# Varying a minibinder against an Xcc1710-like domain

The binder covers a target surface made of one helix, the strands beside it and nearby loops, where hydrophobic side chains lie among arginines and acidic residues. The target is an Xcc1710-like domain-containing protein from Comamonadaceae, and the 63-residue minibinder meets it with two helices and a trailing loop.

Target sequence: MKLQADTPQPTSIIAYGEGWLQLPEHRYEQSVLLTSDGEHHVWACSSFEALTQQQMADLAVVARSAQVVLLGSGKRTRFPPAAWLRPFMAMQVGLESMDTAAACRTFNVLAGEGRKVVAALIVER

Starting binder: MSKRELRRKARKFFRKLFKELRKRSGDGNDRAGLRIIVRLAAFLFREIDKYGDDPDLYDFPAQ

Predicted starting complex, target first:
């Protein structure tokens, strides 16, 4: 068992596995957009290969007030093309890409420290 | 040492780093420091996932 929950947060990611992600009161079997404020919903990005430049641009707008945006790239660390990060630079929002498991753990740490974080988490089978 | 124990220690270490960054920066001027610490966290959590004897992906302390 773990000690991540010694300061439990309403927005903590509870668990992540192949094809699923668990929040305290909701299990997703699809990709998720999640904020440190506790908002979450399905993110229509089924895999890293399906990620589009427009989806990244839309993410930058959604996350314009965040201190950090985490892109969980699925089963392994992958990076979108550098050109797709221009909207994040224009809004002065930091985007960090990593595999989804690492993104979940990083999100919990950041949210637990009161940082404003948006996580776009690709959930792949 | 297990992956769970390593992850717990990593979380506590980064929690302290993020708190220290906030104290020194005050507000939004901590972007560069935050980016560095987040990238380090991503790297370390990925390295921990490579080692140990427990499954990588099933439990972020299901408290």
């Amino acid at each position: 068992m773990k000690l991540q929950a010694d300061t439990p947060q309403p927005t903590s990611i509870i668990a992540y596995g192949e094809g699923w992600l668990q929040l305290p009161e909701h299990r997703y079997e699809q990709s998720v957009l999640l904020t440190s404020d506790g908002e979450h919903h399905v993110w229509a990005c089924s895999s890293f290969e399906a990620l589009t430049q427009q989806q990244m641009a839309d993410l930058a707008v959604v996350a314009r007030s965040a201190q950090v945006v985490l892109l969980g790239s699925g089963k392994r660390t992958r990076f979108p093309p550098a050109a797709w990060l221009r909207p994040f630079m224009a809004m002065q929002v930091g985007l960090e890409s990593m595999d989804t498991a690492a993104a979940c753990r990083t999100f919990n740490v950041l949210a637990g420290e009161g940082r404003k974080v948006v996580a776009a988490l690709i959930v792949e089978r | 040492m297990s992956k769970r124990e390593l992850r717990r220690k990593a979380r506590k270490f980064f929690r302290k780093l993020f708190k220290e960054l906030r104290k020194r920066s005050g507000d939004g001027n901590d972007r560069a420091g935050l980016r560095i610490i987040v990238r380090l966290a991503a790297f370390l959590f990925r390295e921990i996932d490579k080692y140990g004897d427990d499954p990588d992906l099933y439990d972020f302390p299901a408290q």

All structures here are computed, and each effect on binding is a judgment drawn from the modelled interface, with nothing measured. Each candidate changes the binder and is compared with the template, meaning the best design so far.

## p.Phe45Ala

Phe45, in the binder's second helix, rests against target Ala102 and Arg105. Carrying p.Phe45Ala, the modelled complex appears about as stable as the template. Alanine reaches both residues in a shifted pose, which may compensate for the missing ring. The template keeps Phe45.

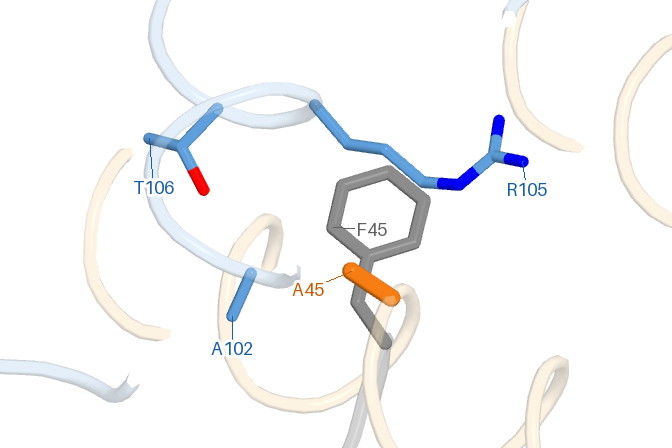
Binder p.Phe45Ala, with the old side chain gray, the new one orange, and target Ala102, Arg105 and Thr106 blue. These views use one predicted model apiece and draw its polar contacts as dashes; the description keeps to bonds found in a majority of the models.

## p.Asp59Leu

Loop residue Asp59 only grazes target Ala15 and Tyr16. With p.Asp59Leu, the binder is predicted to hold the target about as firmly. Leucine also makes only glancing contact, probably too little to reward a hydrophobic side chain. The change is set aside.

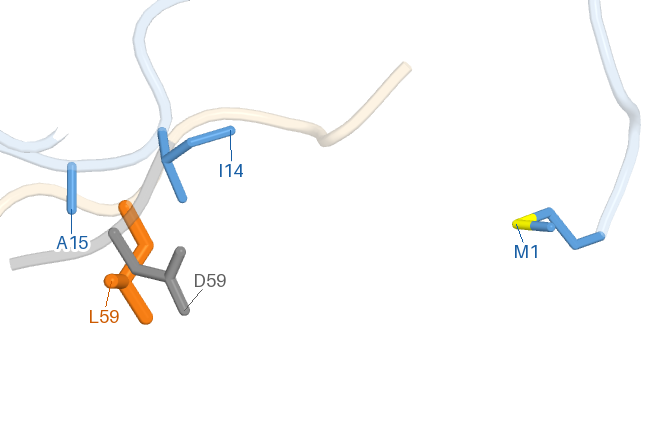
Binder p.Asp59Leu beside target Met1, Ile14 and Ala15.

## p.Val38Leu/p.Pro61Thr

Val38, in the second helix, lies against target Glu96 and Leu110, while loop residue Pro61 has no lasting partner. With both changes applied, predicted binding is maintained. Leu38 adds target Val68 and Thr61 meets target Ile14, but binder Leu34 leaves target Gln67 and Val68, so gains and losses may cancel. Neither change is kept.

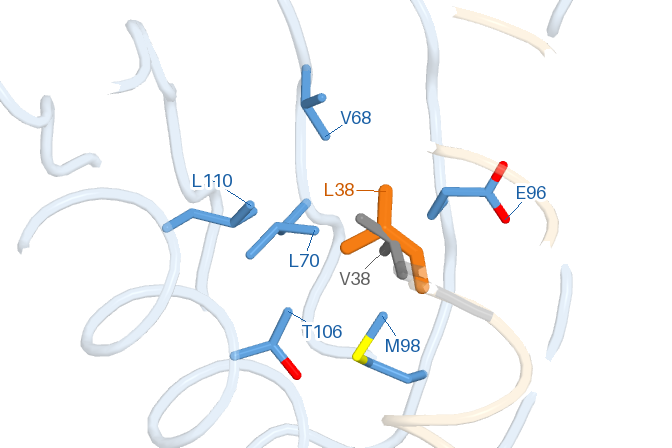
Binder p.Val38Leu among target residues including Val68, Glu96 and Leu110.

## p.Phe45Met/p.Asp59Glu

Phe45 contacts target Ala102 and Arg105, and Asp59 skims target Ala15 and Tyr16. Should both changes be made, recognition of the target is expected to deteriorate. The pose shifts, Met45 retains only Arg105, and Glu59 finds no regular partner. Thinner contact may be responsible, but each position tolerates another substitution, and neither change can be blamed alone. The template stands.

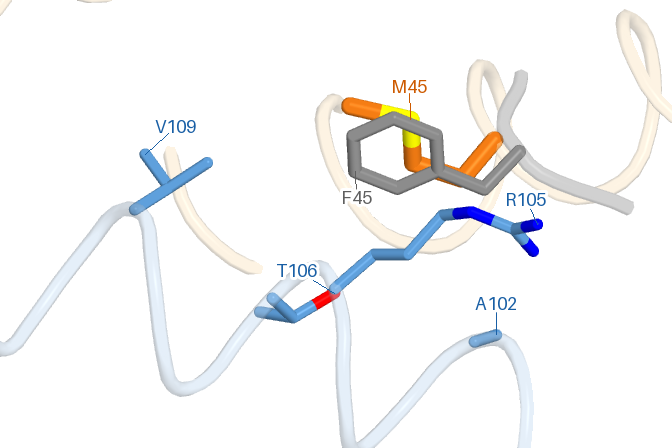
Binder p.Phe45Met with target Ala102, Arg105, Thr106 and Val109.

## p.Pro61Ala

Pro61 sits in the loop without a consistent target contact. The p.Pro61Ala variant should, by prediction, bind about as well as the template. Alanine touches target Ile14 and forms a backbone hydrogen bond with it, perhaps offset by the loss of binder Arg46's bond to target Thr77. Proline stays.

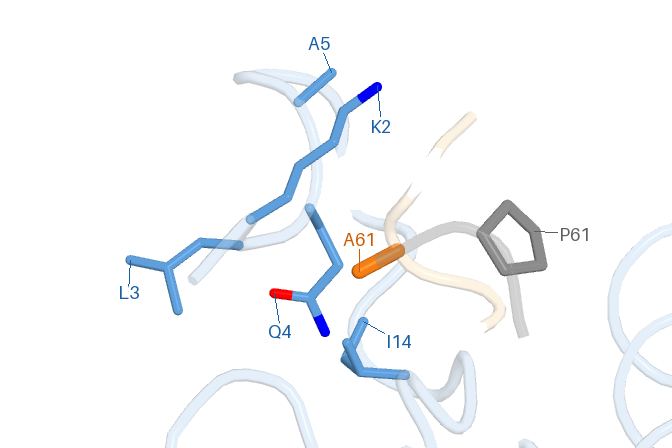
Binder p.Pro61Ala near target Ile14 and Lys2 through Ala5.

## p.Lys12Asn

Lys12, in the first helix, does not regularly engage the target. Carrying p.Lys12Asn, the computed complex appears about as stable as the template. Asparagine is equally uninvolved, which likely explains the indifference, and it is not adopted.

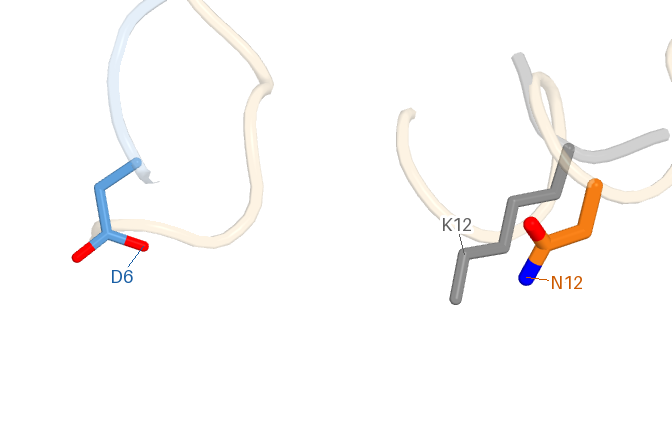
Binder p.Lys12Asn with target Asp6.

## p.Ala62Asp

Ala62, near the loop's end, has no settled partner. With p.Ala62Asp, the binder is expected to hold the target just as firmly. Aspartate stays free too, presumably in solvent, and extra contacts at binder Leu57 bring no evident benefit. The template is unchanged.

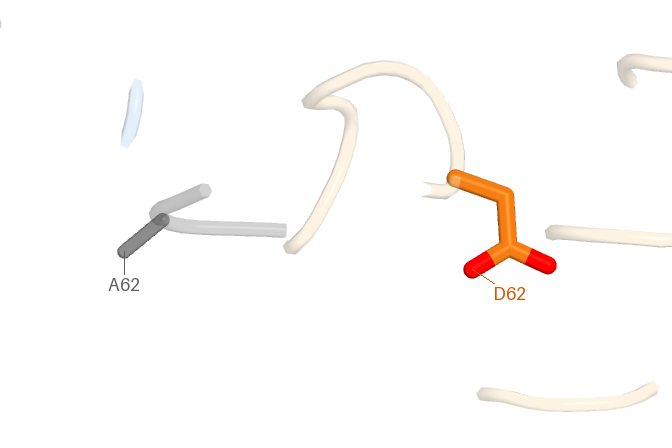
Binder p.Ala62Asp, with the old binder laid onto the new pose and no target residue close enough to draw.

## p.Arg46Glu

Arg46, in the second helix, hydrogen-bonds to target Thr77. With p.Arg46Glu applied, predicted binding is enhanced. Glutamate keeps a bond to Thr77, adds one to the backbone of target Asp99, and nestles against both residues and target Met98 and Ala102. A carboxylate can accept a hydrogen bond from a backbone amide, and this fit seems to outweigh repulsion from the Asp99 side chain. This candidate becomes the template.

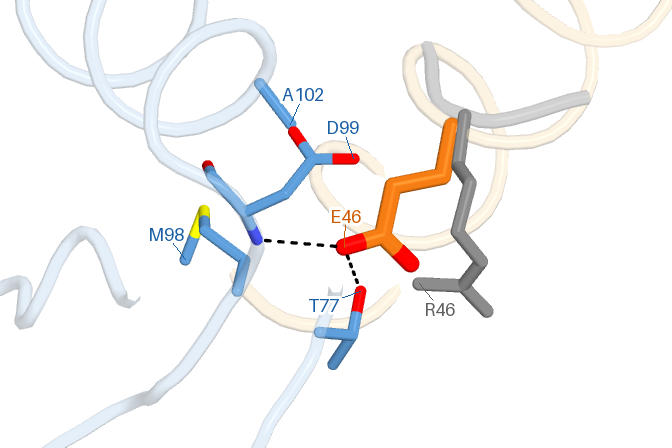
Binder p.Arg46Glu with target Thr77, Met98, Asp99 and Ala102.

## p.Asp30Thr/p.Pro61Arg

Asp30, early in the second helix, forms a salt bridge with target Arg115, while Pro61 is unengaged. Should both changes be made, recognition is predicted to deteriorate sharply. Thr30 loses the bridge, although Arg61 reaches target Ile14 and the loop gains backbone hydrogen bonds. The lost charge pair is the likelier cause, since position 61 tolerates threonine and alanine, but arginine there may also contribute. Both are dropped.

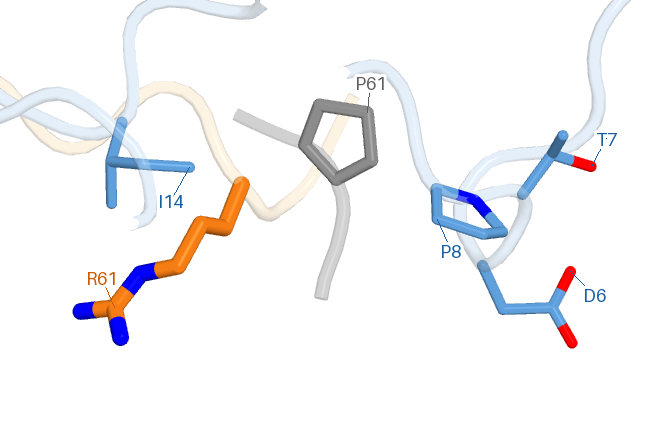
Binder p.Pro61Arg with target Asp6, Thr7, Pro8 and Ile14.

## p.Glu46Leu

Glu46 bonds to target Thr77 and Asp99 and touches target Met98 and Ala102. The p.Glu46Leu variant is expected to bind less tightly than the template. Leucine retains only Ala102 and its side chain cannot hydrogen-bond, suggesting that this site rewards polar contacts over hydrophobic bulk. Glu46 stays.

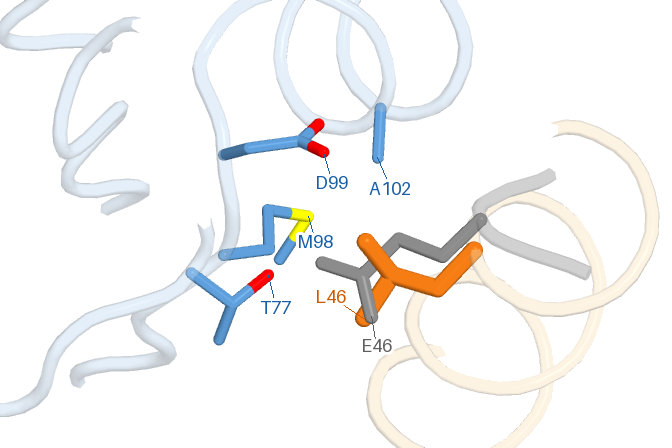
Binder p.Glu46Leu with target Thr77, Met98, Asp99 and Ala102.

## p.Ala41His

Ala41, in the second helix, sits against target Thr106. Carrying p.Ala41His, the modelled complex appears less stable than the template. Histidine hydrogen-bonds to Thr106 and reaches target Arg105, but the pose shifts and binder Arg7 no longer lies against Arg105. The ring may be too large for this close approach, and alanine is retained.

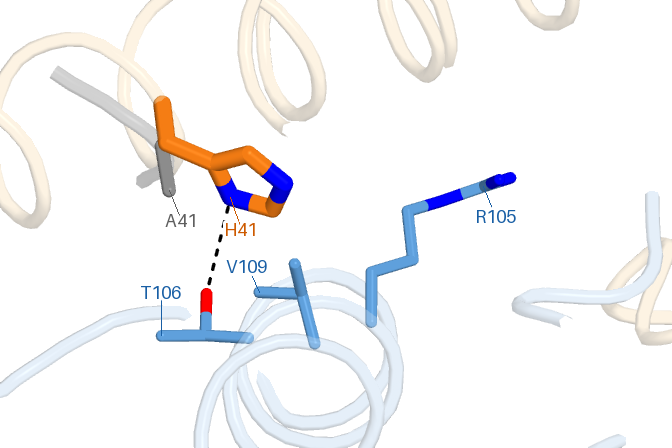
Binder p.Ala41His with target Arg105, Thr106 and Val109.

## p.Phe60Lys

Loop residue Phe60 leans on target Ile14. With p.Phe60Lys, the binder is predicted to hold the target about as firmly. Lysine gives up that contact, implying that the ring contributes little in this template. The change is not carried forward.

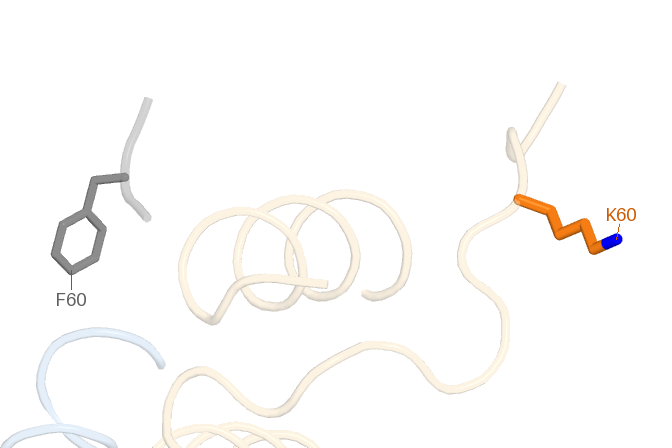
Binder p.Phe60Lys, with the old binder overlaid on the new pose and no target residue near enough to show.

## p.Arg35Gln

In this template, Arg35 of the second helix only brushes target Glu96. With p.Arg35Gln applied, computed binding is maintained. Glutamine hydrogen-bonds to Glu96 in a shifted pose, so a neutral polar group seems adequate here. The template keeps arginine.

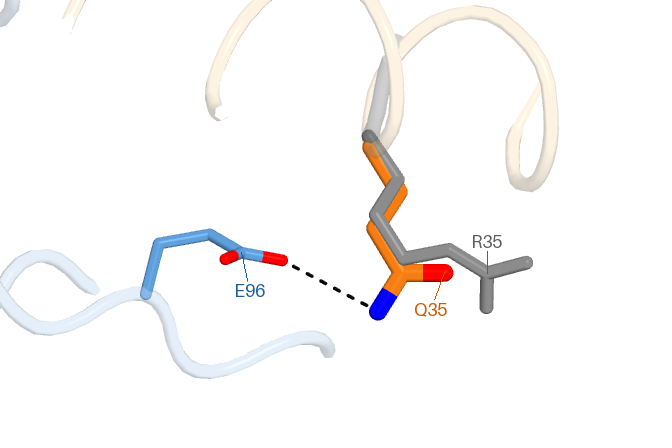
Binder p.Arg35Gln with target Glu96.

## p.Arg7Lys

Arg7, in the first helix, lies against target Arg105 despite their shared charge. Should p.Arg7Lys be made, recognition is expected to deteriorate. Lysine keeps both the contact and the charge, so the local contacts do not explain the result. Possibly arginine's flat guanidinium group stacks better against another arginine; binder Phe45 also loses touch with target Val109. Arg7 stays.

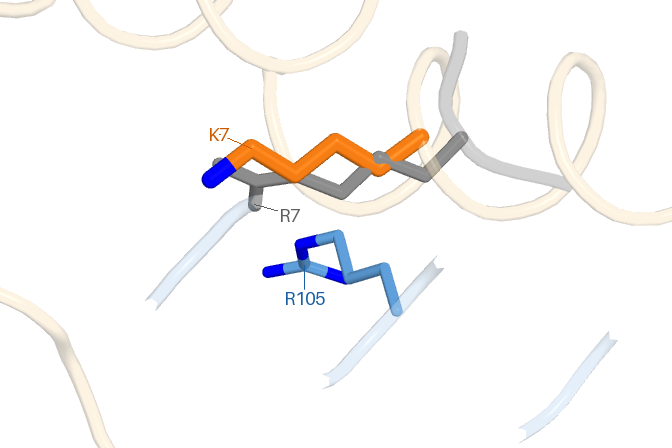
Binder p.Arg7Lys with target Arg105.

## p.Tyr58Met/p.Ala62Val

In the loop, Tyr58 lightly touches target Ile14, Tyr16 and Arg105, and Ala62 is free. The double variant is predicted to bind about as well as the template. Met58 grazes only Tyr16 and Val62 remains unengaged, so probably little is at stake. Neither is kept.

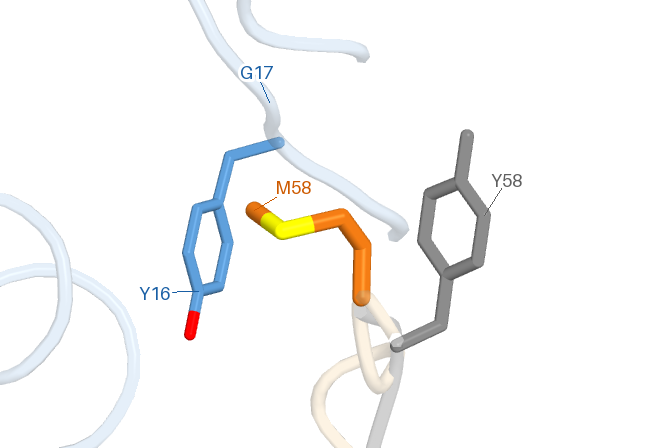
Binder p.Tyr58Met near target Tyr16 and Gly17, with the old binder laid onto the new pose.

## p.Lys9Leu/p.Leu57Glu

Lys9, in the first helix, has no regular partner, and loop residue Leu57 skims target Arg105. Carrying both changes, the computed complex appears more stable than the template. Leu9 stays off the target and Glu57 merely brushes target Tyr16, so their own contacts explain little. The benefit may be indirect: binder Arg11 now meets target Val109, and binder Arg15 replaces Arg22 in a salt bridge with target Glu113. Both changes enter the template, their separate contributions unknown.

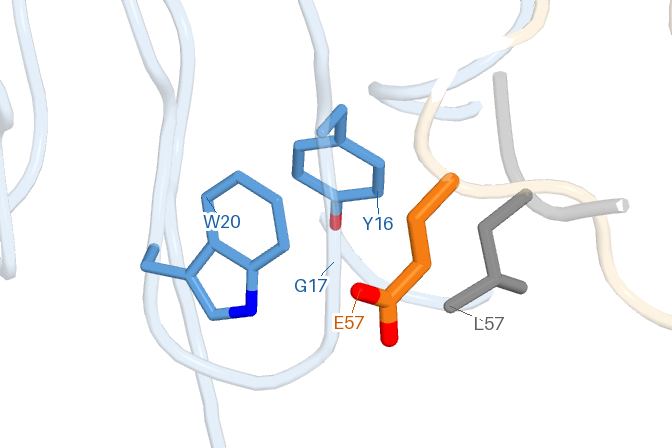
Binder p.Leu57Glu with target Tyr16, Gly17 and Trp20.

## p.Phe18Leu

Phe18, in the first helix, covers target Val109 and Leu110. With p.Phe18Leu, the binder is predicted to hold the target more firmly. Leucine keeps both contacts and adds target Glu113, which gains a salt bridge with binder Lys19. The smaller hydrophobic side chain may let the helices fit together better. The change is kept.

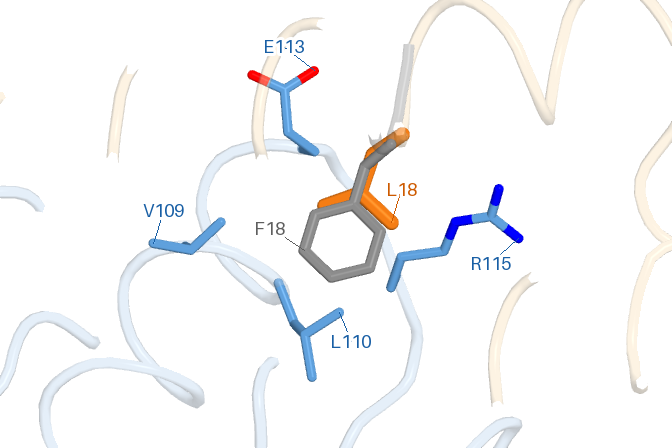
Binder p.Phe18Leu with target Val109, Leu110, Glu113 and Arg115.

## The resulting design and what the predictions favor

The best design overall carries p.Lys9Leu/p.Phe18Leu/p.Arg46Glu/p.Leu57Glu. Its interface is confidently modelled, and its predicted binding is far better than the starting binder's.

Final sequence: MSKRELRRLARKFFRKLLKELRKRSGDGNDRAGLRIIVRLAAFLFEEIDKYGDDPDEYDFPAQ

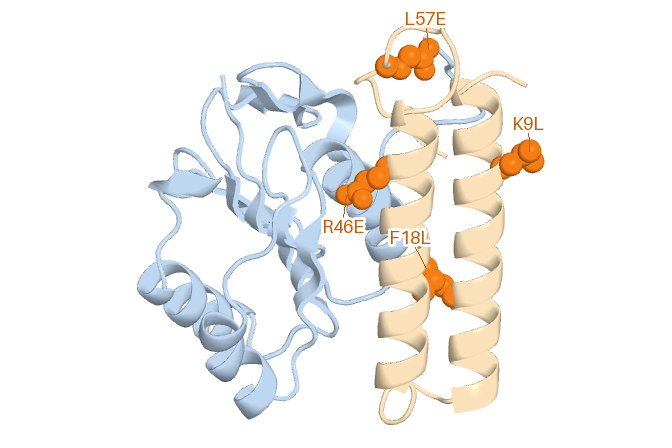
The whole final complex, with the target pale blue, the binder pale orange and side chains that differ from the start as orange spheres.

The predictions favor a compact hydrophobic center carried by the binder's helices. Leucine is preferred to phenylalanine at position 18, over target Val109 and Leu110, and alanine to histidine at 41, against target Thr106. Valine or leucine serves at 38, beside target Leu110.

Around that center, they favor specific polar partners: glutamate at 46 for target Thr77 and the Asp99 backbone, arginine at 7 against target Arg105, and probably aspartate at 30 for target Arg115. Basic side chains at 19 and 39 pair with target Glu113 and Glu96, respectively, though neither is varied here. Binder Leu9 and Glu57 are supported only as a pair.

In the final model, binder Tyr58 and Phe60 form backbone hydrogen bonds with target Tyr16 and Ile14, yet most loop substitutions make little difference in earlier templates. The changes to avoid, by prediction, are p.Glu46Leu, p.Ala41His, p.Arg7Lys, p.Phe45Met/p.Asp59Glu and, above all, p.Asp30Thr/p.Pro61Arg.